Side-chain replacements in a minibinder against a PaaI family thioesterase

The target, a PaaI family thioesterase: MNNLFENDDYCFVCGKSNPIGLKARIWNREGKALIDIKIPREYQGYRGVIHGGILSTLLDEAMIYAASSISAKAVTAKIEVKFLKPVLCEREIVVMGEVVKKKKNWVIAEGRIQYKGEKEDLCKGQALIKIWEA

The starting minibinder, 79 residues long: GSEEIDAIVKALEKSLKEAKGSFSQTFEFKGRTVNVYYFPSKKDPSKMIFLSIDGKEEKVAKSKEEALKVLRSILEKLQ

Predicted complex (target, then binder):
């Protein structure tokens, strides 16, 4: 049922109450979302490199927040992630999400990760997101 | 002073003029941190530039020219 998708502040990425969560602050407006964060070594995969699953989680969150800025409810149905270059722990990164297409009950969103102050995309994401009104 | 503010605003103006894609830029002023996030979209021609103060206060500009004015206003208030 659609009411199963409720936010309770325990989200692994943005939830303030999750003791093992990333507690990311996320800004979103008009189909775009931004996360500015530094991922500590505790979330590494290979030595000093952020685990690909964590990068995927960050991209998913940014894309879902972008969708949520133009819809009441949003849930990811499919995510695709391209890992272009390794992303180092303990470096400030910016995760950007954007709705690129909206059609009736769904959106396509795109995401990317860069080191803060740099222009190179380290990761890219695309998501199919189901949306509906509350 | 106003010379430091002018220099910071000119630095952002140069970055925005030369930008070929998304970037972020950080300015330190009077012990405070101002971050600028530029991420234009190929599929949405409207551009949105986010500015934050100390990672908290958010301002949004809808053009490069507006972003320069918003940045100057932020710096003048911090002075």
């Amino acid at each position: 049922m659609n009411n199963l998708f409720e936010n309770d502040d325990y989200c692994f990425v943005c939830g303030k109450s999750n003791p093992i969560g990333l507690k990311a602050r996320i800004w979103n407006r008009e189909g775009k979302a931004l996360i500015d964060i530094k991922i500590p070594r505790e979330y590494q995969g290979y030595r000093g490199v952020i685990h690909g699953g964590i990068l995927s989680t960050l991209l998913d969150e940014a894309m879902i927040y972008a969708a949520s800025s133009i819809s009441a409810k949003a849930v990811t149905a499919k995510i695709e992630v391209k890992f272009l270059k390794p992303v180092l722990c303990e470096r400030e990164i910016v995760v950007m999400g954007e709705v690129v297409k909206k059609k009736k009950n769904w959106v396509i969103a795109e995401g990317r990760i860069q080191y803060k102050g740099e222009k190179e995309d380290l990761c890219k994401g695309q998501a199919l997101i189901k949306i509906w009104e509350a | 002073g106003s010379e430091e503010i002018d220099a910071i605003v000119k630095a952002l103006e140069k970055s925005l003029k030369e930008a070929k894609g998304s970037f972020s830029q950080t300015f330190e002023f009077k012990g405070r941190t101002v971050n600028v996030y530029y991420f234009p979209s190929k599929k949405d021609p409207s551009k949105m530039i986010f500015l934050s103060i100390d990672g908290k206060e958010e301002k949004v500009a809808k053009s490069k020219e507006e972003a320069l004015k918003v940045l100057r206003s932020i710096l003048e208030k911090l002075q």

The site lies mostly on the target's β-strands, where Trp27, Leu34, Val94, Met96 and Val100 offer hydrophobic surface among many charged side chains. Binder Tyr37 rests on target Leu34 and Val94 and hydrogen bonds to target Asp36, while binder Phe39 lies against target Lys32 and Met96.

All structures and outcomes here come from computed predictions of the interface, and none from measured affinities. Each mutant carries replacements in the binder and is compared with the baseline, the best design up to that point.

1. Ser22→Trp with Ser24→Gln is predicted to be very harmful. In the baseline, Ser22 touches target Met96 and hydrogen bonds to target Arg112, and Ser24 bonds to the backbone of target Gly117. The mutant cannot be placed reliably on the target. Crowding is a plausible cause, though either replacement could be responsible.

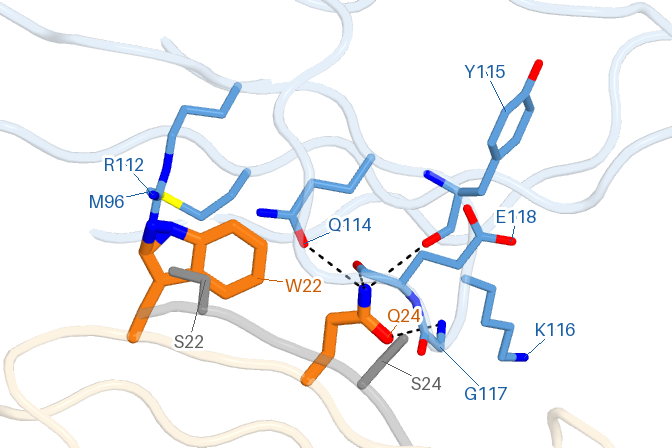
Ser22→Trp and Ser24→Gln near target Met96, Arg112 and Gly117, with old side chains in gray, new ones in orange and target residues in blue. Each close-up shows one of several predicted models, with close polar atoms joined by dashes; some don't hold up in repeat predictions, and the text doesn't count them.

2. Ser52→Phe with Lys56→Glu is predicted to be helpful, and both are carried forward. Neither serine nor phenylalanine at 52 holds a steady contact here, and Glu56 only grazes target Arg25, where an acid should suit better than lysine. Elsewhere, binder Pro40 and Ser41 gain hydrogen bonds to target Lys32, and binder Lys42 pairs with target Glu110. The credit cannot be divided between the replacements.

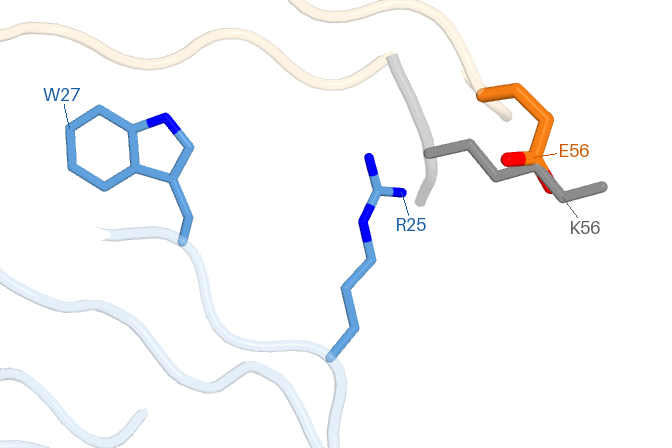
Lys56→Glu beside target Arg25 and Trp27.

3. The prediction for Leu51→Asn with Glu58→Asp is harmful. Leu51 lies against target Trp27, whereas Asn51 meets target Leu34 and Asp58 settles against the tryptophan. Binder Pro40 also loses its backbone bond to target Lys32. Polar groups may be poor substitutes for leucine on this greasy patch.

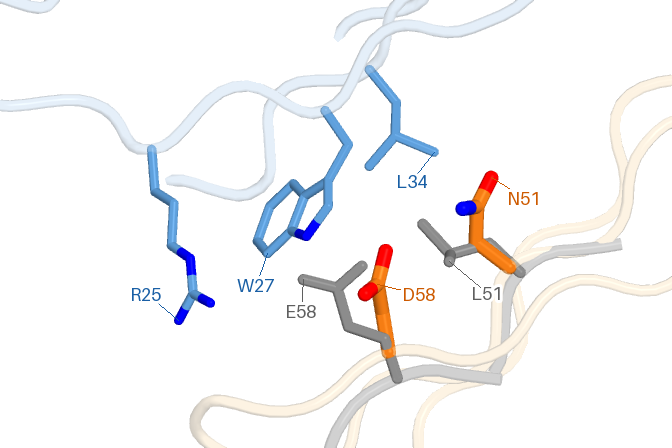
Leu51→Asn and Glu58→Asp with target Arg25, Trp27 and Leu34.

4. Asp44→Asn is predicted to be harmful. Neither version of this loop residue keeps in contact with the target, so the effect looks indirect. Nearby, binder Pro40 and Ser41 lose their bonds to target Lys32, and binder Lys42 parts from target Glu110. New packing by binder Met48 and Phe52 apparently fails to compensate.

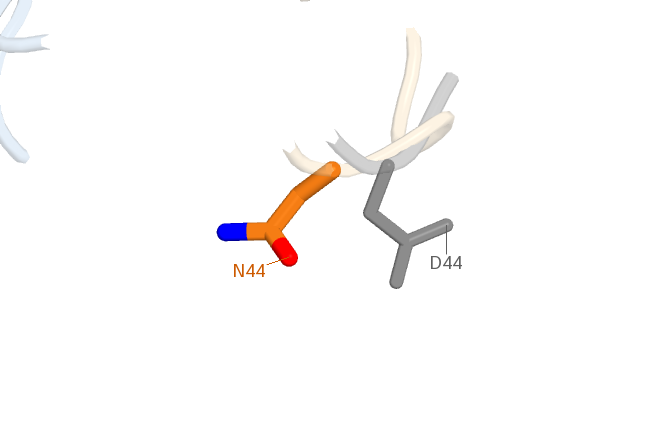
Asp44→Asn, with no target residue close enough to draw.

5. Pro40→Asn is predicted to be helpful and joins the baseline. Proline's backbone bond to target Lys32 disappears, and asparagine finds no lasting partner. However, binder Lys43 now reaches target Val100 and Glu110, and binder Ser41 leans on target Glu98. Removing the rigid proline may let the loop settle better.

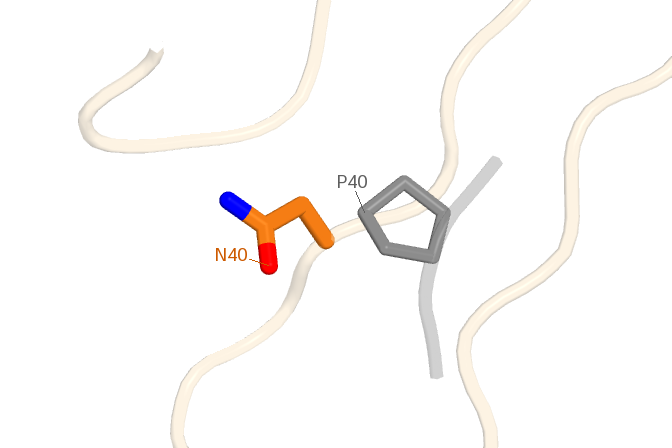
Pro40→Asn, with no target residue within drawing range.

6. Together, Tyr38→Asp and Phe39→Ile are predicted to be very harmful. Position 38 only brushes target Met96 either way. Phe39 spans target Lys32, Ala33, Met96 and Glu98, while Ile39 keeps just the lysine and methionine, adding a backbone bond to the former. Lost ring coverage is a likely cost, but the new acid may contribute.

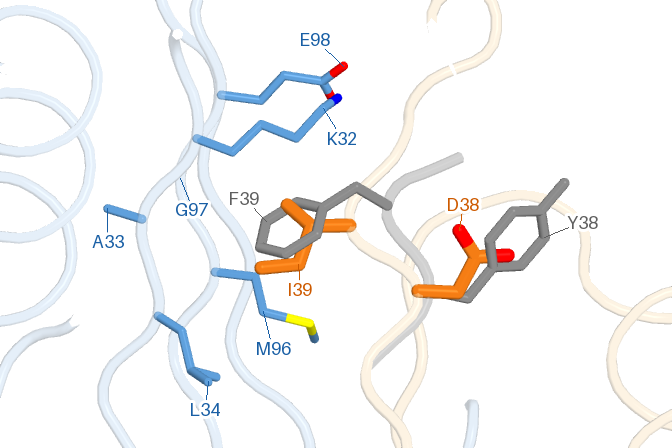
Tyr38→Asp and Phe39→Ile near target Lys32, Met96 and Glu98.

7. Ser15→Ala with Ser41→Arg is predicted to be harmless but brings no gain, so the baseline stays. Position 15 remains at the fringe of target Lys119. Arg41 trades serine's hydrogen bond to target Glu110 for a salt bridge with target Glu98 and contact with target Val100. Binder Lys43 loses its hold on target Val100 and Glu110, which may cancel the benefit.

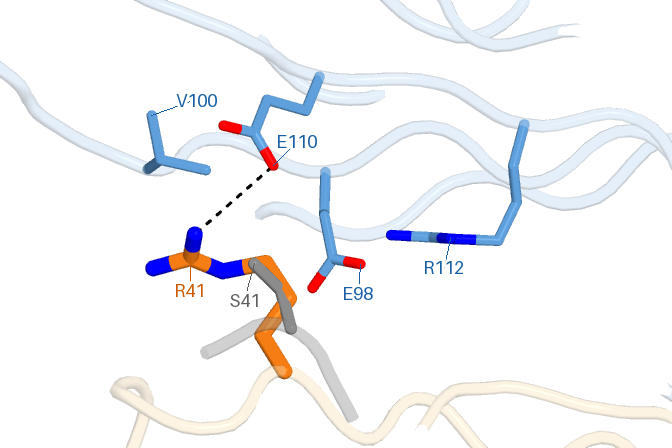
Ser41→Arg among target Glu98, Val100 and Glu110.

8. Phe23→Ala with Glu58→Lys comes out harmless in the prediction and is not kept. Alanine still touches target Lys119, suggesting that the ring is dispensable. Position 58 gives up its salt bridge with target Arg29, but binder Glu57 takes over that pairing.

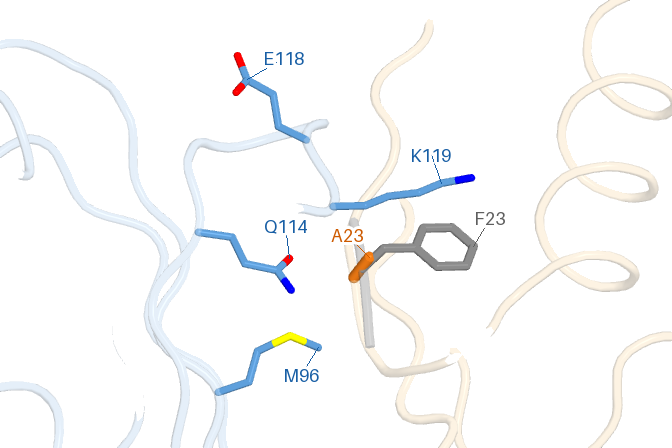
Phe23→Ala near target Gln114, Glu118 and Lys119.

9. Phe52→Trp with Glu56→Tyr is predicted to be neutral, leaving the baseline unchanged. By now Phe52 sits on target Trp27 and Leu34, and Glu56 forms a salt bridge with target Arg25. Neither new residue makes steady contact. Binder Phe39 and Met48 pick up target Trp27, perhaps offsetting the loss.

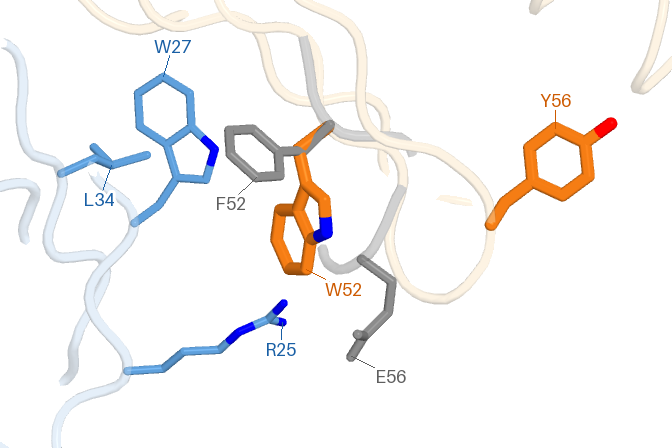
Phe52→Trp and Glu56→Tyr with target Arg25, Trp27 and Leu34.

10. For Phe23→Arg with Phe39→Lys, the predicted effect is very harmful. The original rings lie against target Lys119 and the patch around target Lys32 and Met96, respectively, and the mutant yields no trustworthy complex. Each replacement puts a positive charge near a target lysine, so repulsion could compound the loss of hydrophobic surface.

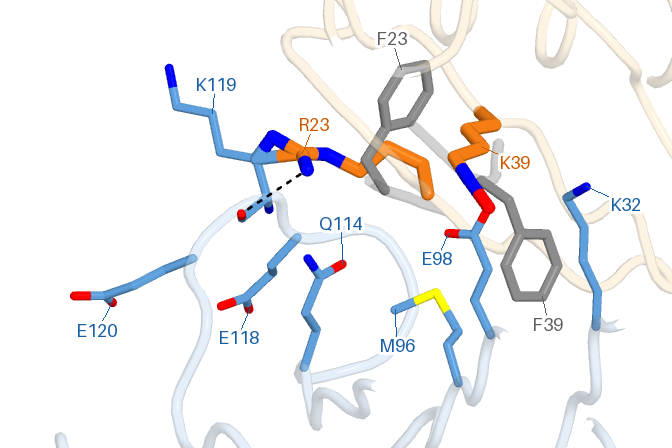
Phe23→Arg and Phe39→Lys near target Lys32, Met96 and Lys119.

11. Phe39→Leu with Lys43→Arg is predicted to be harmful. Arg43 preserves lysine's contacts with target Val100 and Glu110. Leu39 retains target Lys32, Met96 and Glu98 but misses target Ala33. This hints that a flat ring fits better than a branched chain, although the pair does not isolate the cause.

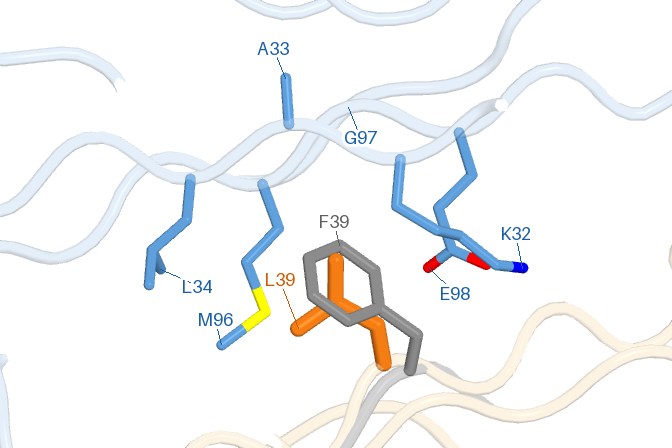
Phe39→Leu over target Lys32, Ala33, Met96 and Glu98.

12. On its own, Phe39→Glu is predicted to be very harmful. No dependable binding arrangement emerges, and here position 39 alone is responsible. A carboxylate probably covers target Met96 poorly and may be repelled by target Glu98, both of which the ring contacts.

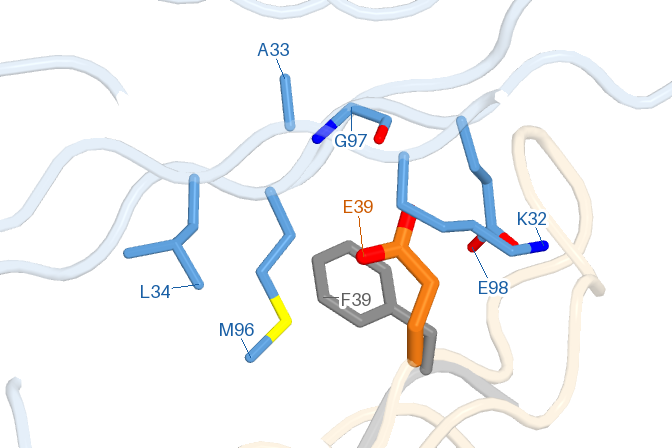
Phe39→Glu laid onto the baseline's pose, near target Lys32, Met96 and Glu98.

13. Ser24→Thr with Phe52→Ile is predicted to be harmless, without displacing the baseline. Thr24 keeps the hydrogen bond to the backbone of target Gly117 and adds contact with target Val94. Ile52 covers target Trp27 and Leu34 as phenylalanine does. Both replacements seem to conserve the relevant chemistry.

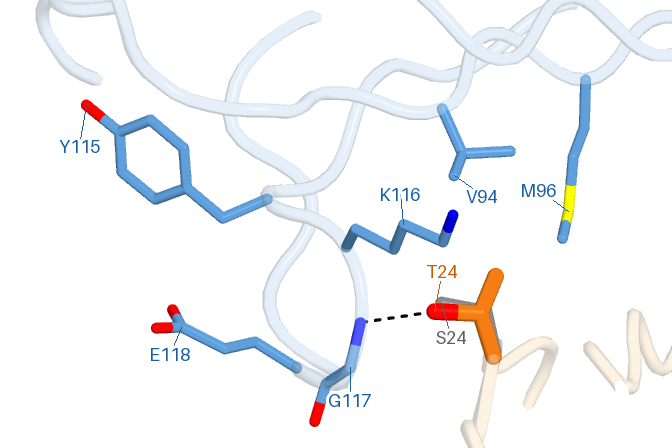
Ser24→Thr beside target Val94 and Gly117.

14. Thr26→Val with Phe50→Leu is predicted to be helpful, and both enter the baseline. Threonine hardly reaches target Lys116, whereas valine rests against it. Position 50 shifts from target Lys32 to target Trp27, which binder Met48 now also touches, while binder Glu58 loses its salt bridge with target Arg29. Better nonpolar packing may explain the gain, through either replacement or both.

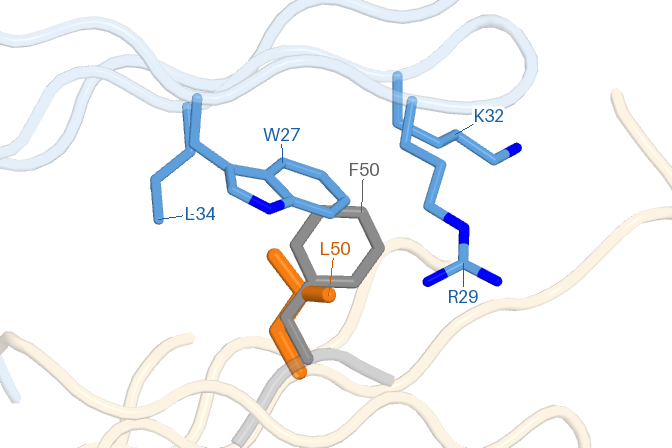
Phe50→Leu among target Trp27, Arg29, Lys32 and Leu34.

15. The prediction for Tyr38→Val with Ile53→Leu is harmless, and neither is kept. Position 38 still only skims target Met96, and position 53 has no steady partner before or after. Binder Glu57 replaces binder Glu58 in hydrogen bonding to target Trp27.

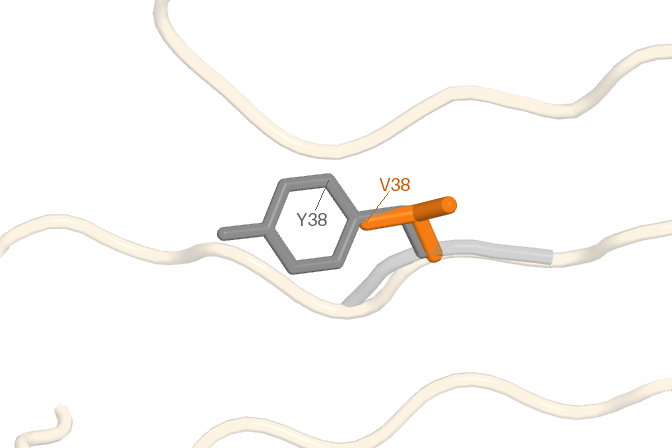
Tyr38→Val, with no target residue near enough to show.

16. Gly21→Ser is predicted to be neutral, so the baseline stands. Serine adds a hydrogen bond to target Arg112 where glycine has no steady contact. The contacts do not explain why this brings no gain.

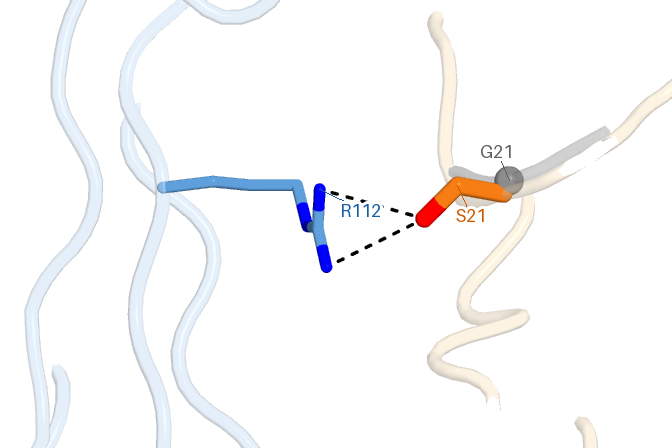
Gly21→Ser beside target Arg112.

The best design overall is mutant 14, which carries Thr26→Val, Pro40→Asn, Phe50→Leu, Ser52→Phe and Lys56→Glu. It is predicted to be far better than the start, and its interface is modelled with confidence.

Its sequence: GSEEIDAIVKALEKSLKEAKGSFSQVFEFKGRTVNVYYFNSKKDPSKMILLFIDGEEEKVAKSKEEALKVLRSILEKLQ

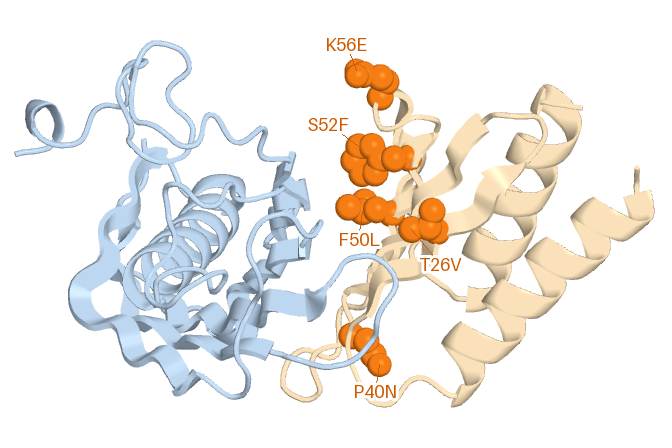
The whole final complex, with the target in pale blue, the binder in pale orange and side chains that differ from the start as orange spheres.

The predictions most clearly favor phenylalanine at binder position 39, spread across target Lys32, Ala33, Met96 and Glu98. Beside it, binder Tyr37 covers target Leu34, Val94 and Met96 and bonds to target Asp36, though no mutant tests it. Target Trp27 appears to want nonpolar neighbors, supplied by binder Met48, Leu50 and Phe52, with isoleucine tolerated at 52. On the binder's first strand, a small hydroxyl side chain at 24 suits the backbone of target Gly117, and valine at 26 suits target Lys116.

Around this core, the predictions favor asparagine over proline at binder position 40 and aspartate over asparagine at 44. The best design also matches charges, pairing binder Lys43, Asp44, Glu56 and Lys62 with target Glu110, Lys32, Arg25 and Glu30, respectively. The main thing to avoid is losing the ring at binder position 39, especially to an acid. Bulky residues at binder positions 22 and 24, and Asn51 combined with Asp58, are also disfavored, although that evidence comes only from paired replacements.